The surface that this nanobody covered on its target, a polyketide cyclase/dehydrase from Bacilli, combined proline-bearing loops, hydrophobic strand residues and a helix carrying both nonpolar and polar side chains.

Target sequence: MKLTFELSTDLSPQKIWPMYAEITNWYKWESDLESISLEGDFATGTFGQMTLLGQPPLRFELTEVRADKSFCDKTVIPKLGDLYFYHELILRDGHTSVRHSVELIPIEGLDLQKGLDFLQQVFADVPASVSQLVEASR

Starting nanobody: EVQLVESGGGLVQPGGSLTLSCAASGSISIAYITAWYRQAPGKKRELVAGIVDEIYKLYADSVKGRFTISRDNAKNSVYLQMNSLRAEDTAVYYCAVGIVLSTRNAHWGQGTLVTVSS

The predicted pose of the binder on its target:
């Protein structure tokens, strides 16, 4: 199951990319972020940890990093499944489309409606996060 | 809507023990999390312990080995067993529940006071 939001901007991918790659910039567009760290460079295979307000820290993996183009991070949620967070910068006719997606790969036997309800709640903040990302990149 | 009631706070001597409870009412997703925070007078609220489901447990370094978080899904309750209490553990303790990776639906209890004093 996958939900996607897209916003067009005049900013170049190179102008936006540092907001992803320098993880201290995540505080500028993830409004409820309490802490974030990486166990290495912003690169494919690096693990990190992030804490949202009112929640314990959760570990994530950068499953793919393509400088100035895209990255994906993965979080395993016990008894629910795997969450993938896609971040894409797509050039279109002199504009950049900023595309954020959240995908749930549920565990076997998960009630599909419960999975969809969870995904919708995680996704609810994505449009605001994309808007804040673009504004912070200006 | 989720409502939270903390209980089990009180006055205890250094080296003593307390069990805090957080009872939740209302509908909760199976992927919800519960965390205990504390706030001492004049200090920022800090994470103490967290639990996802009944299995994944996390602790602040200052409480590792002394505090244990647990969940009873049948009672819709989360517990914090606090052992070997110290004066610096004196604070108002809050529970919070939410959906993992979503702060939109985070709910906080009213808090329960723990005083560690000789």

All structures and outcomes here were predictions, with no binding experiment behind them. Residues are numbered sequentially along each chain, not by an antibody scheme.

At the start, the binder's CDR3 loop reached from target Gln55 to the helix bearing Phe118 and Gln121. CDR2 lay against target Pro56, Pro78 and Lys79, while CDR1 touched both loops and helix.

The first variant put arginine in place of Gly98 in CDR3 and scored level with the parent sequence, the best design so far. Arginine packed against target Gln55, where glycine had no steady contact, but packing on target Leu80 and Pro78 was lost elsewhere. The swap was not kept.

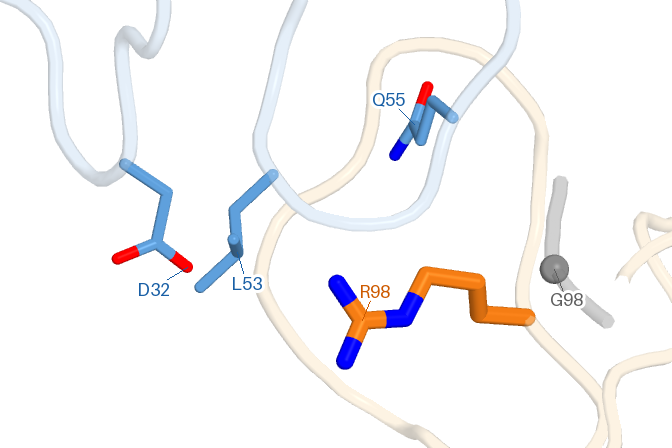
Arginine in place of Gly98 near target Asp32, Leu53 and Gln55, with old side chains gray, new ones orange and target residues blue. These views use one predicted model apiece and draw its polar contacts as dashes; only those that persist from model to model count as bonds in the text.

With histidine in place of Arg104 in CDR3, predicted affinity fell. Arginine had rested against target Ala124, and its positive charge may have suited neighboring Asp125. The variant could not be placed reliably, so that explanation remained tentative. Arginine stayed.

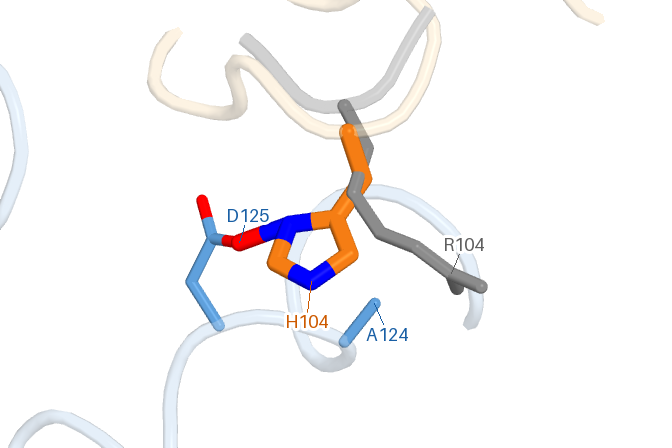
Histidine in place of Arg104, with target Ala124 and Asp125.

Glycine in place of Ala31 in CDR1, with valine in place of Ile99 and tyrosine in place of Asn105 in CDR3, gave a variant expected to be a stronger binder. Glycine gave up alanine's packing on target Leu80 and only grazed Phe118, valine preserved isoleucine's contacts, and tyrosine brushed target Gly54. Binder Tyr32 and Val100 now packed against target Phe118, perhaps because smaller neighbors made room. No swap could be credited alone, and all three were carried forward.

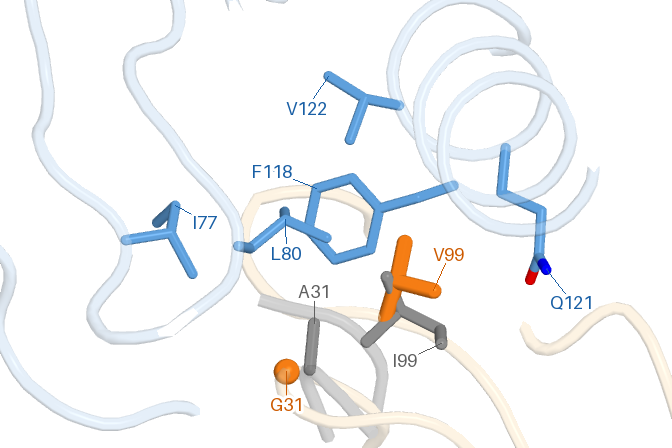
Valine in place of Ile99 and glycine in place of Ala31, near target Leu80, Phe118 and Gln121.

Leucine in place of Val99 and glutamate in place of Thr103, both in CDR3, made the design far less likely to bind, by the model. Valine had packed against target Phe118 and Gln121, and threonine had hydrogen-bonded to target Asp32. No dependable arrangement emerged for the variant, which was dropped. Repulsion between glutamate and Asp32, or a poor fit for leucine, may have contributed.

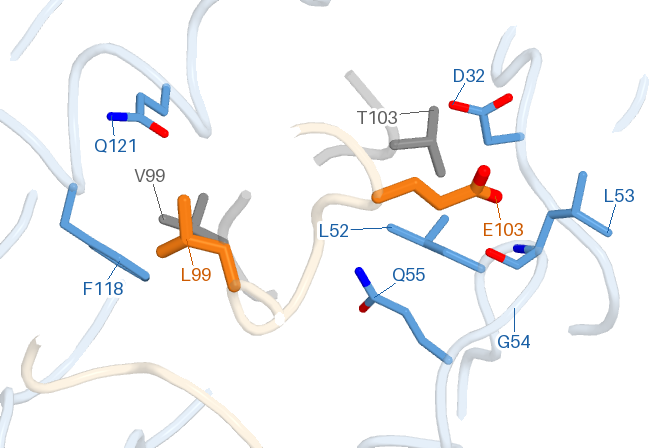
Leucine in place of Val99 and glutamate in place of Thr103, with target Asp32, Gln55, Phe118 and Gln121.

Proline in place of Ile30 in CDR1 scored above the parent sequence and was kept. Both residues lay against target Lys79, and binder Tyr32 lost a hydrogen bond to target Gln121, so the contacts did not explain the gain. Proline restricts the backbone and may have steadied the loop.

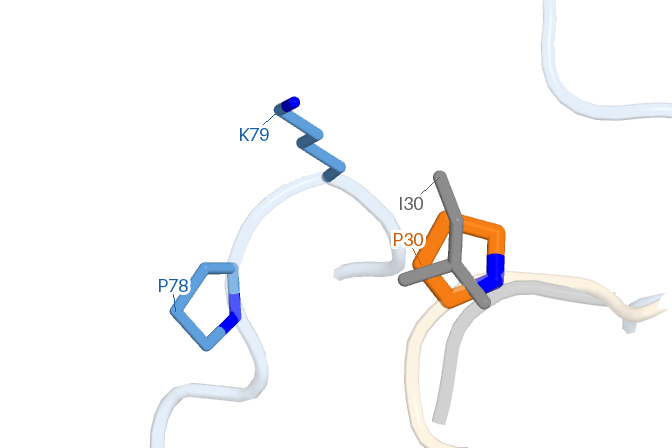
Proline in place of Ile30, beside target Pro78 and Lys79.

With aspartate in place of Gly31 in CDR1 and phenylalanine in place of Tyr105 in CDR3, predicted affinity fell sharply. Aspartate exchanged glycine's faint contacts with target Ile77 and Phe118 for a salt bridge to Lys114, while phenylalanine lost tyrosine's light touch on target Gly54 and Gln55. A charge near that hydrophobic patch may have cost more than the bridge returned. Neither swap was retained.

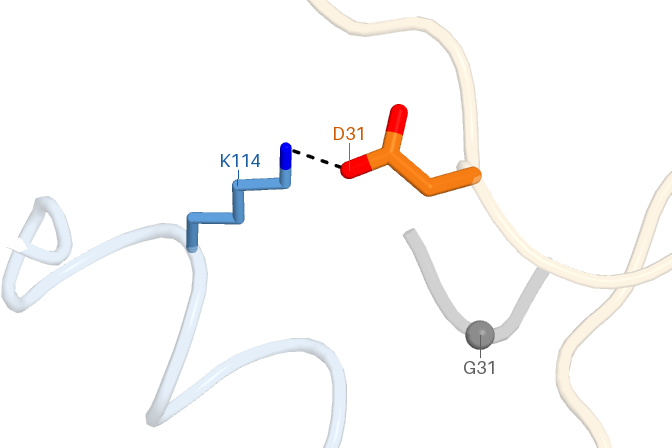
Aspartate in place of Gly31 near target Lys114, with the old binder overlaid on the new pose.

Another variant combined phenylalanine in place of Pro30, phenylalanine in place of binder Leu58 in CDR2, and serine in place of Tyr105. It scored below the parent sequence and was set aside. Position 30 moved from target Lys79 to Leu80, Leu110 and Lys114, position 58 moved from target Gly54 and Gln55 to Pro56 and Pro57, and serine found no steady partner. Binder Tyr32 lost its hold on target Asp117 and Phe118, which may have outweighed the new packing.

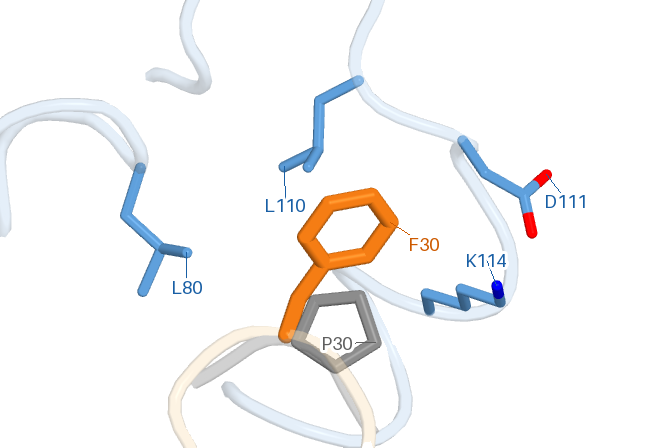
Phenylalanine in place of Pro30 near target Leu80, Leu110 and Lys114, with the old binder overlaid on the new pose.

When phenylalanine in place of Val52 in CDR2 accompanied arginine in place of Gly98, predicted affinity rose. The ring kept valine's contact with target Pro56 and also reached Pro78, plausibly because aromatic faces pack well against proline. Arginine leaned on target Gln55, as it had earlier without benefit. That hinted at a larger role for phenylalanine, though the background had changed. Both swaps were kept.

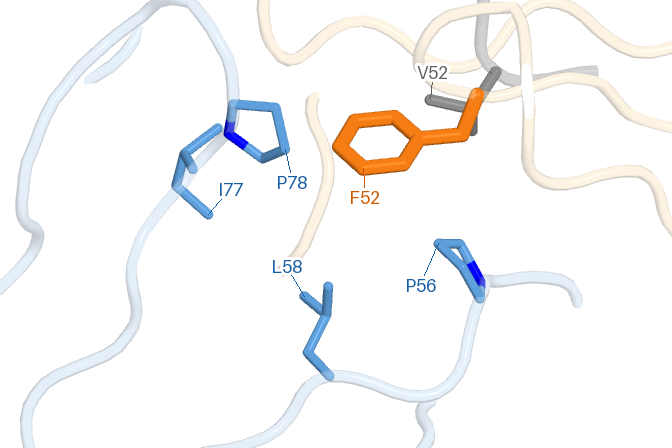
Phenylalanine in place of Val52, with target Pro56, Leu58, Ile77 and Pro78.

Phenylalanine in place of binder Leu58, paired with asparagine in place of Val99, made the design more likely to bind, by the model. The ring again shifted from target Gly54 and Gln55 to Pro56. Where valine had only packed, asparagine hydrogen-bonded to target Gln121 and the backbone of Phe118, and its own backbone bonded to target Gln55. A small amide appeared to suit the helix's polar groups, although its effect was not isolated. This variant became the parent sequence.

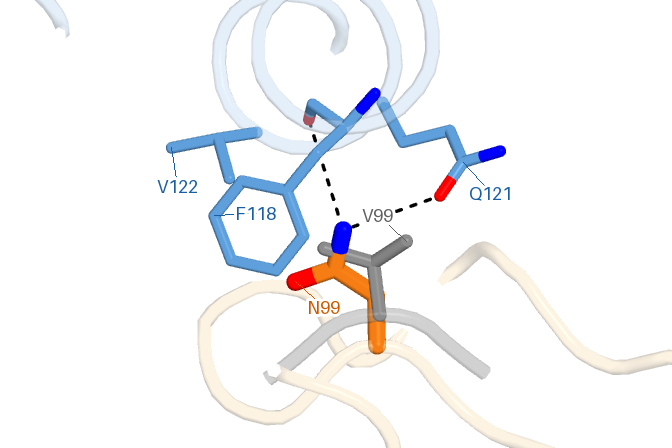
Asparagine in place of Val99, beside target Phe118, Gln121 and Val122.

The variant with asparagine in place of Gly31 was expected to be a weaker binder. Unlike glycine, asparagine hydrogen-bonded to the backbone of target Lys79 and packed against Leu80. However, binder Pro30 lost target Leu80 and binder Leu101 lost target Phe118, suggesting that a side chain here disturbed the surrounding fit. Glycine remained.

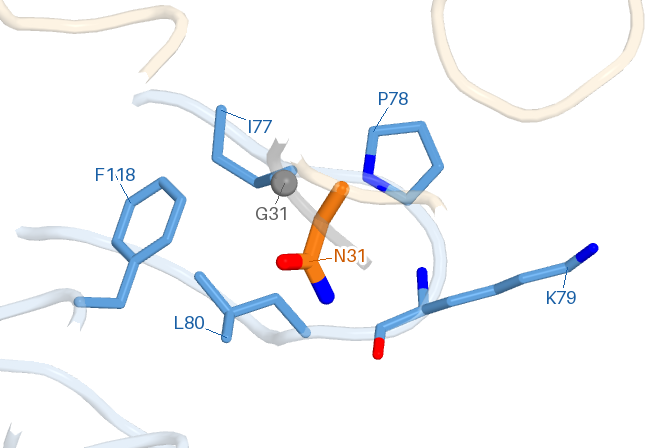
Asparagine in place of Gly31, near target Lys79, Leu80 and Phe118.

Glutamine in place of Asp53 in CDR2 left predicted affinity essentially unchanged and was not adopted. Packing on target Pro78 persisted, while a hydrogen bond to its backbone replaced the salt bridge to target Lys79. The charge pair therefore seemed replaceable.

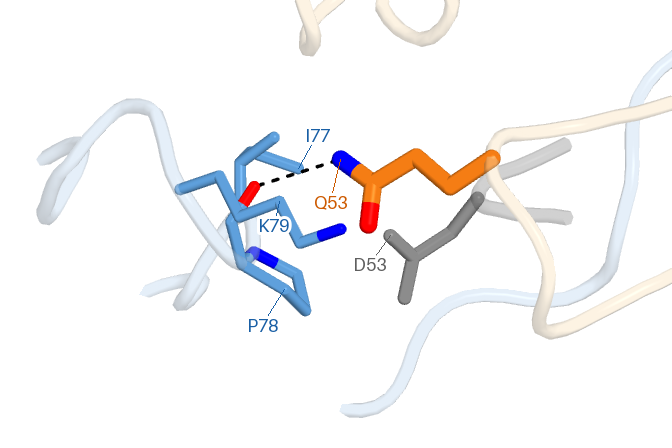
Glutamine in place of Asp53, with target Ile77, Pro78 and Lys79.

Alanine in place of Leu101 in CDR3 scored about the same as the parent sequence. Leucine had nestled among target Leu58, Ile77, Leu83, Phe118 and Val122, whereas alanine reached only Val122. Binder Val100 picked up target Ile77 and Phe118, perhaps compensating for the missing hydrophobic bulk. Leucine was retained.

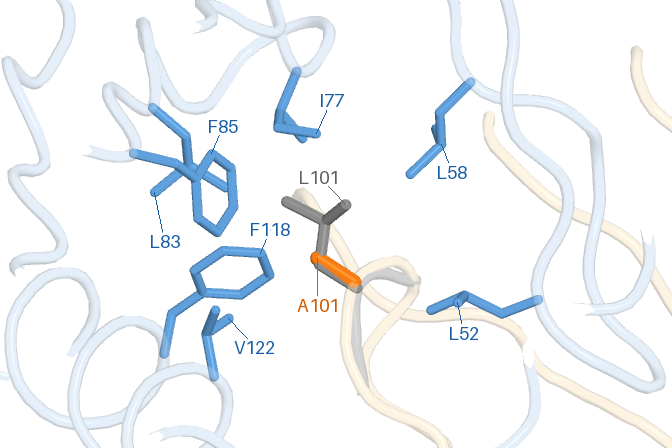
Alanine in place of Leu101, among target Leu58, Ile77, Leu83, Phe118 and Val122.

A variant carrying isoleucine in place of Asp53, isoleucine in place of Ser102 and tyrosine in place of Thr103 scored far below the parent sequence and was discarded. Position 53 lost its salt bridge. In CDR3, serine's hydrogen bonds to target Gln55 and Gln121 gave way to packing on Asp125, and tyrosine merely skimmed target Leu53 and Gln55 instead of bonding to Asp32. Losing these polar anchors probably mattered, though the swaps were not separated.

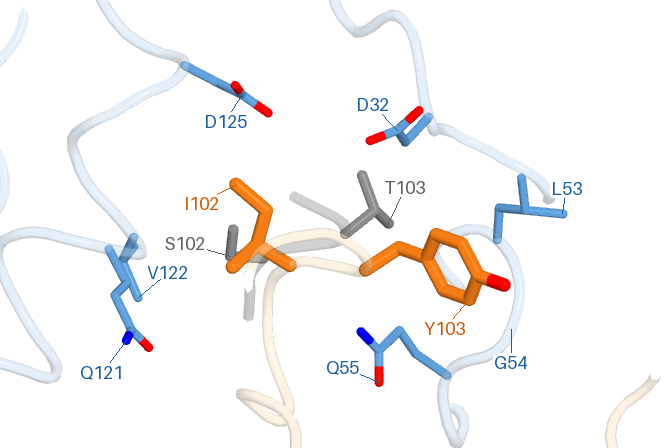
Isoleucine in place of Ser102 and tyrosine in place of Thr103, with target Asp32, Gln55, Gln121 and Asp125.

With methionine in place of Phe52, the design was about as likely to bind, by the model. The flexible side chain lay against target Ile77 instead of Pro56, suggesting that another large hydrophobic residue could serve in this part of CDR2. Phenylalanine stayed.

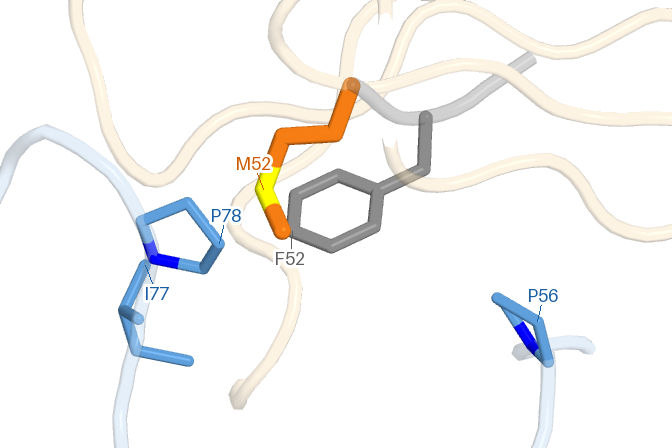
Methionine in place of Phe52, near target Pro56, Ile77 and Pro78.

Tyrosine in place of Phe58 together with serine in place of Arg98 lowered predicted affinity, and neither was kept. Tyrosine preserved the packing on target Pro56, and serine hydrogen-bonded to target Gln55, which arginine by then only grazed. Binder Ser102 lost its bond to the backbone of target Gln121, a possible cause of the decline.

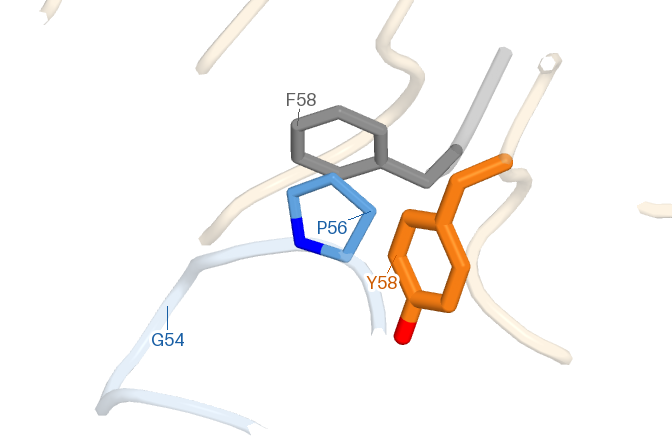
Tyrosine in place of Phe58, beside target Gly54 and Pro56.

Asparagine in place of Tyr32 in CDR1 produced a variant expected to be a weaker binder. Tyrosine had packed against target Phe118 and Gln121 and hydrogen-bonded to the latter. Asparagine made no lasting contact, probably because it was too short to reach the helix, and the swap was dropped.

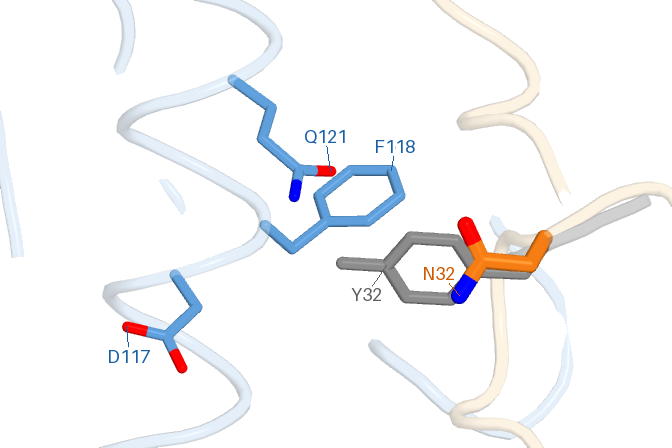
Asparagine in place of Tyr32, with target Asp117, Phe118 and Gln121.

The best design overall carried Pro30, Gly31, Phe52, Phe58, Arg98, Asn99 and Tyr105. It scored far above the starting nanobody, and its interface was predicted with confidence.

Final sequence: EVQLVESGGGLVQPGGSLTLSCAASGSISPGYITAWYRQAPGKKRELVAGIFDEIYKFYADSVKGRFTISRDNAKNSVYLQMNSLRAEDTAVYYCAVRNVLSTRYAHWGQGTLVTVSS

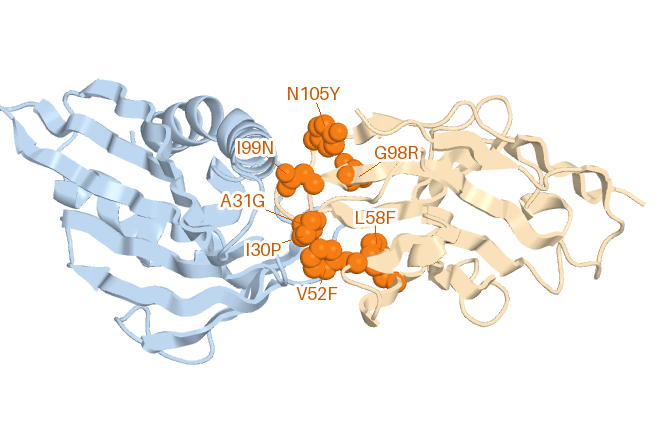
The final complex, with the target pale blue, the binder pale orange and side chains that differ from the start as orange spheres.

Taken together, the predictions favored a binder whose CDR3 made hydrogen bonds through compact polar residues: Asn99 and Ser102 linked target Gln55 to the helix, and Thr103 met target Asp32. Between them, binder Val100 and Leu101 covered hydrophobic surface, although position 101 tolerated alanine. Arginine was preferred to histidine at binder position 104, where it finally paired with target Asp125. In CDR1, the favored pattern was proline at 30, glycine at 31 and tyrosine at 32, whose ring reached target Phe118 and Gln121. In CDR2, it was large hydrophobic side chains at 52 and 58 around target Pro56, with aspartate or glutamine at 53.

The predictions went against designs with aspartate or asparagine at binder position 31, a shortened side chain at 32, or bulky or acidic replacements in the Ser102 and Thr103 pair, though several of these were tested only in combination.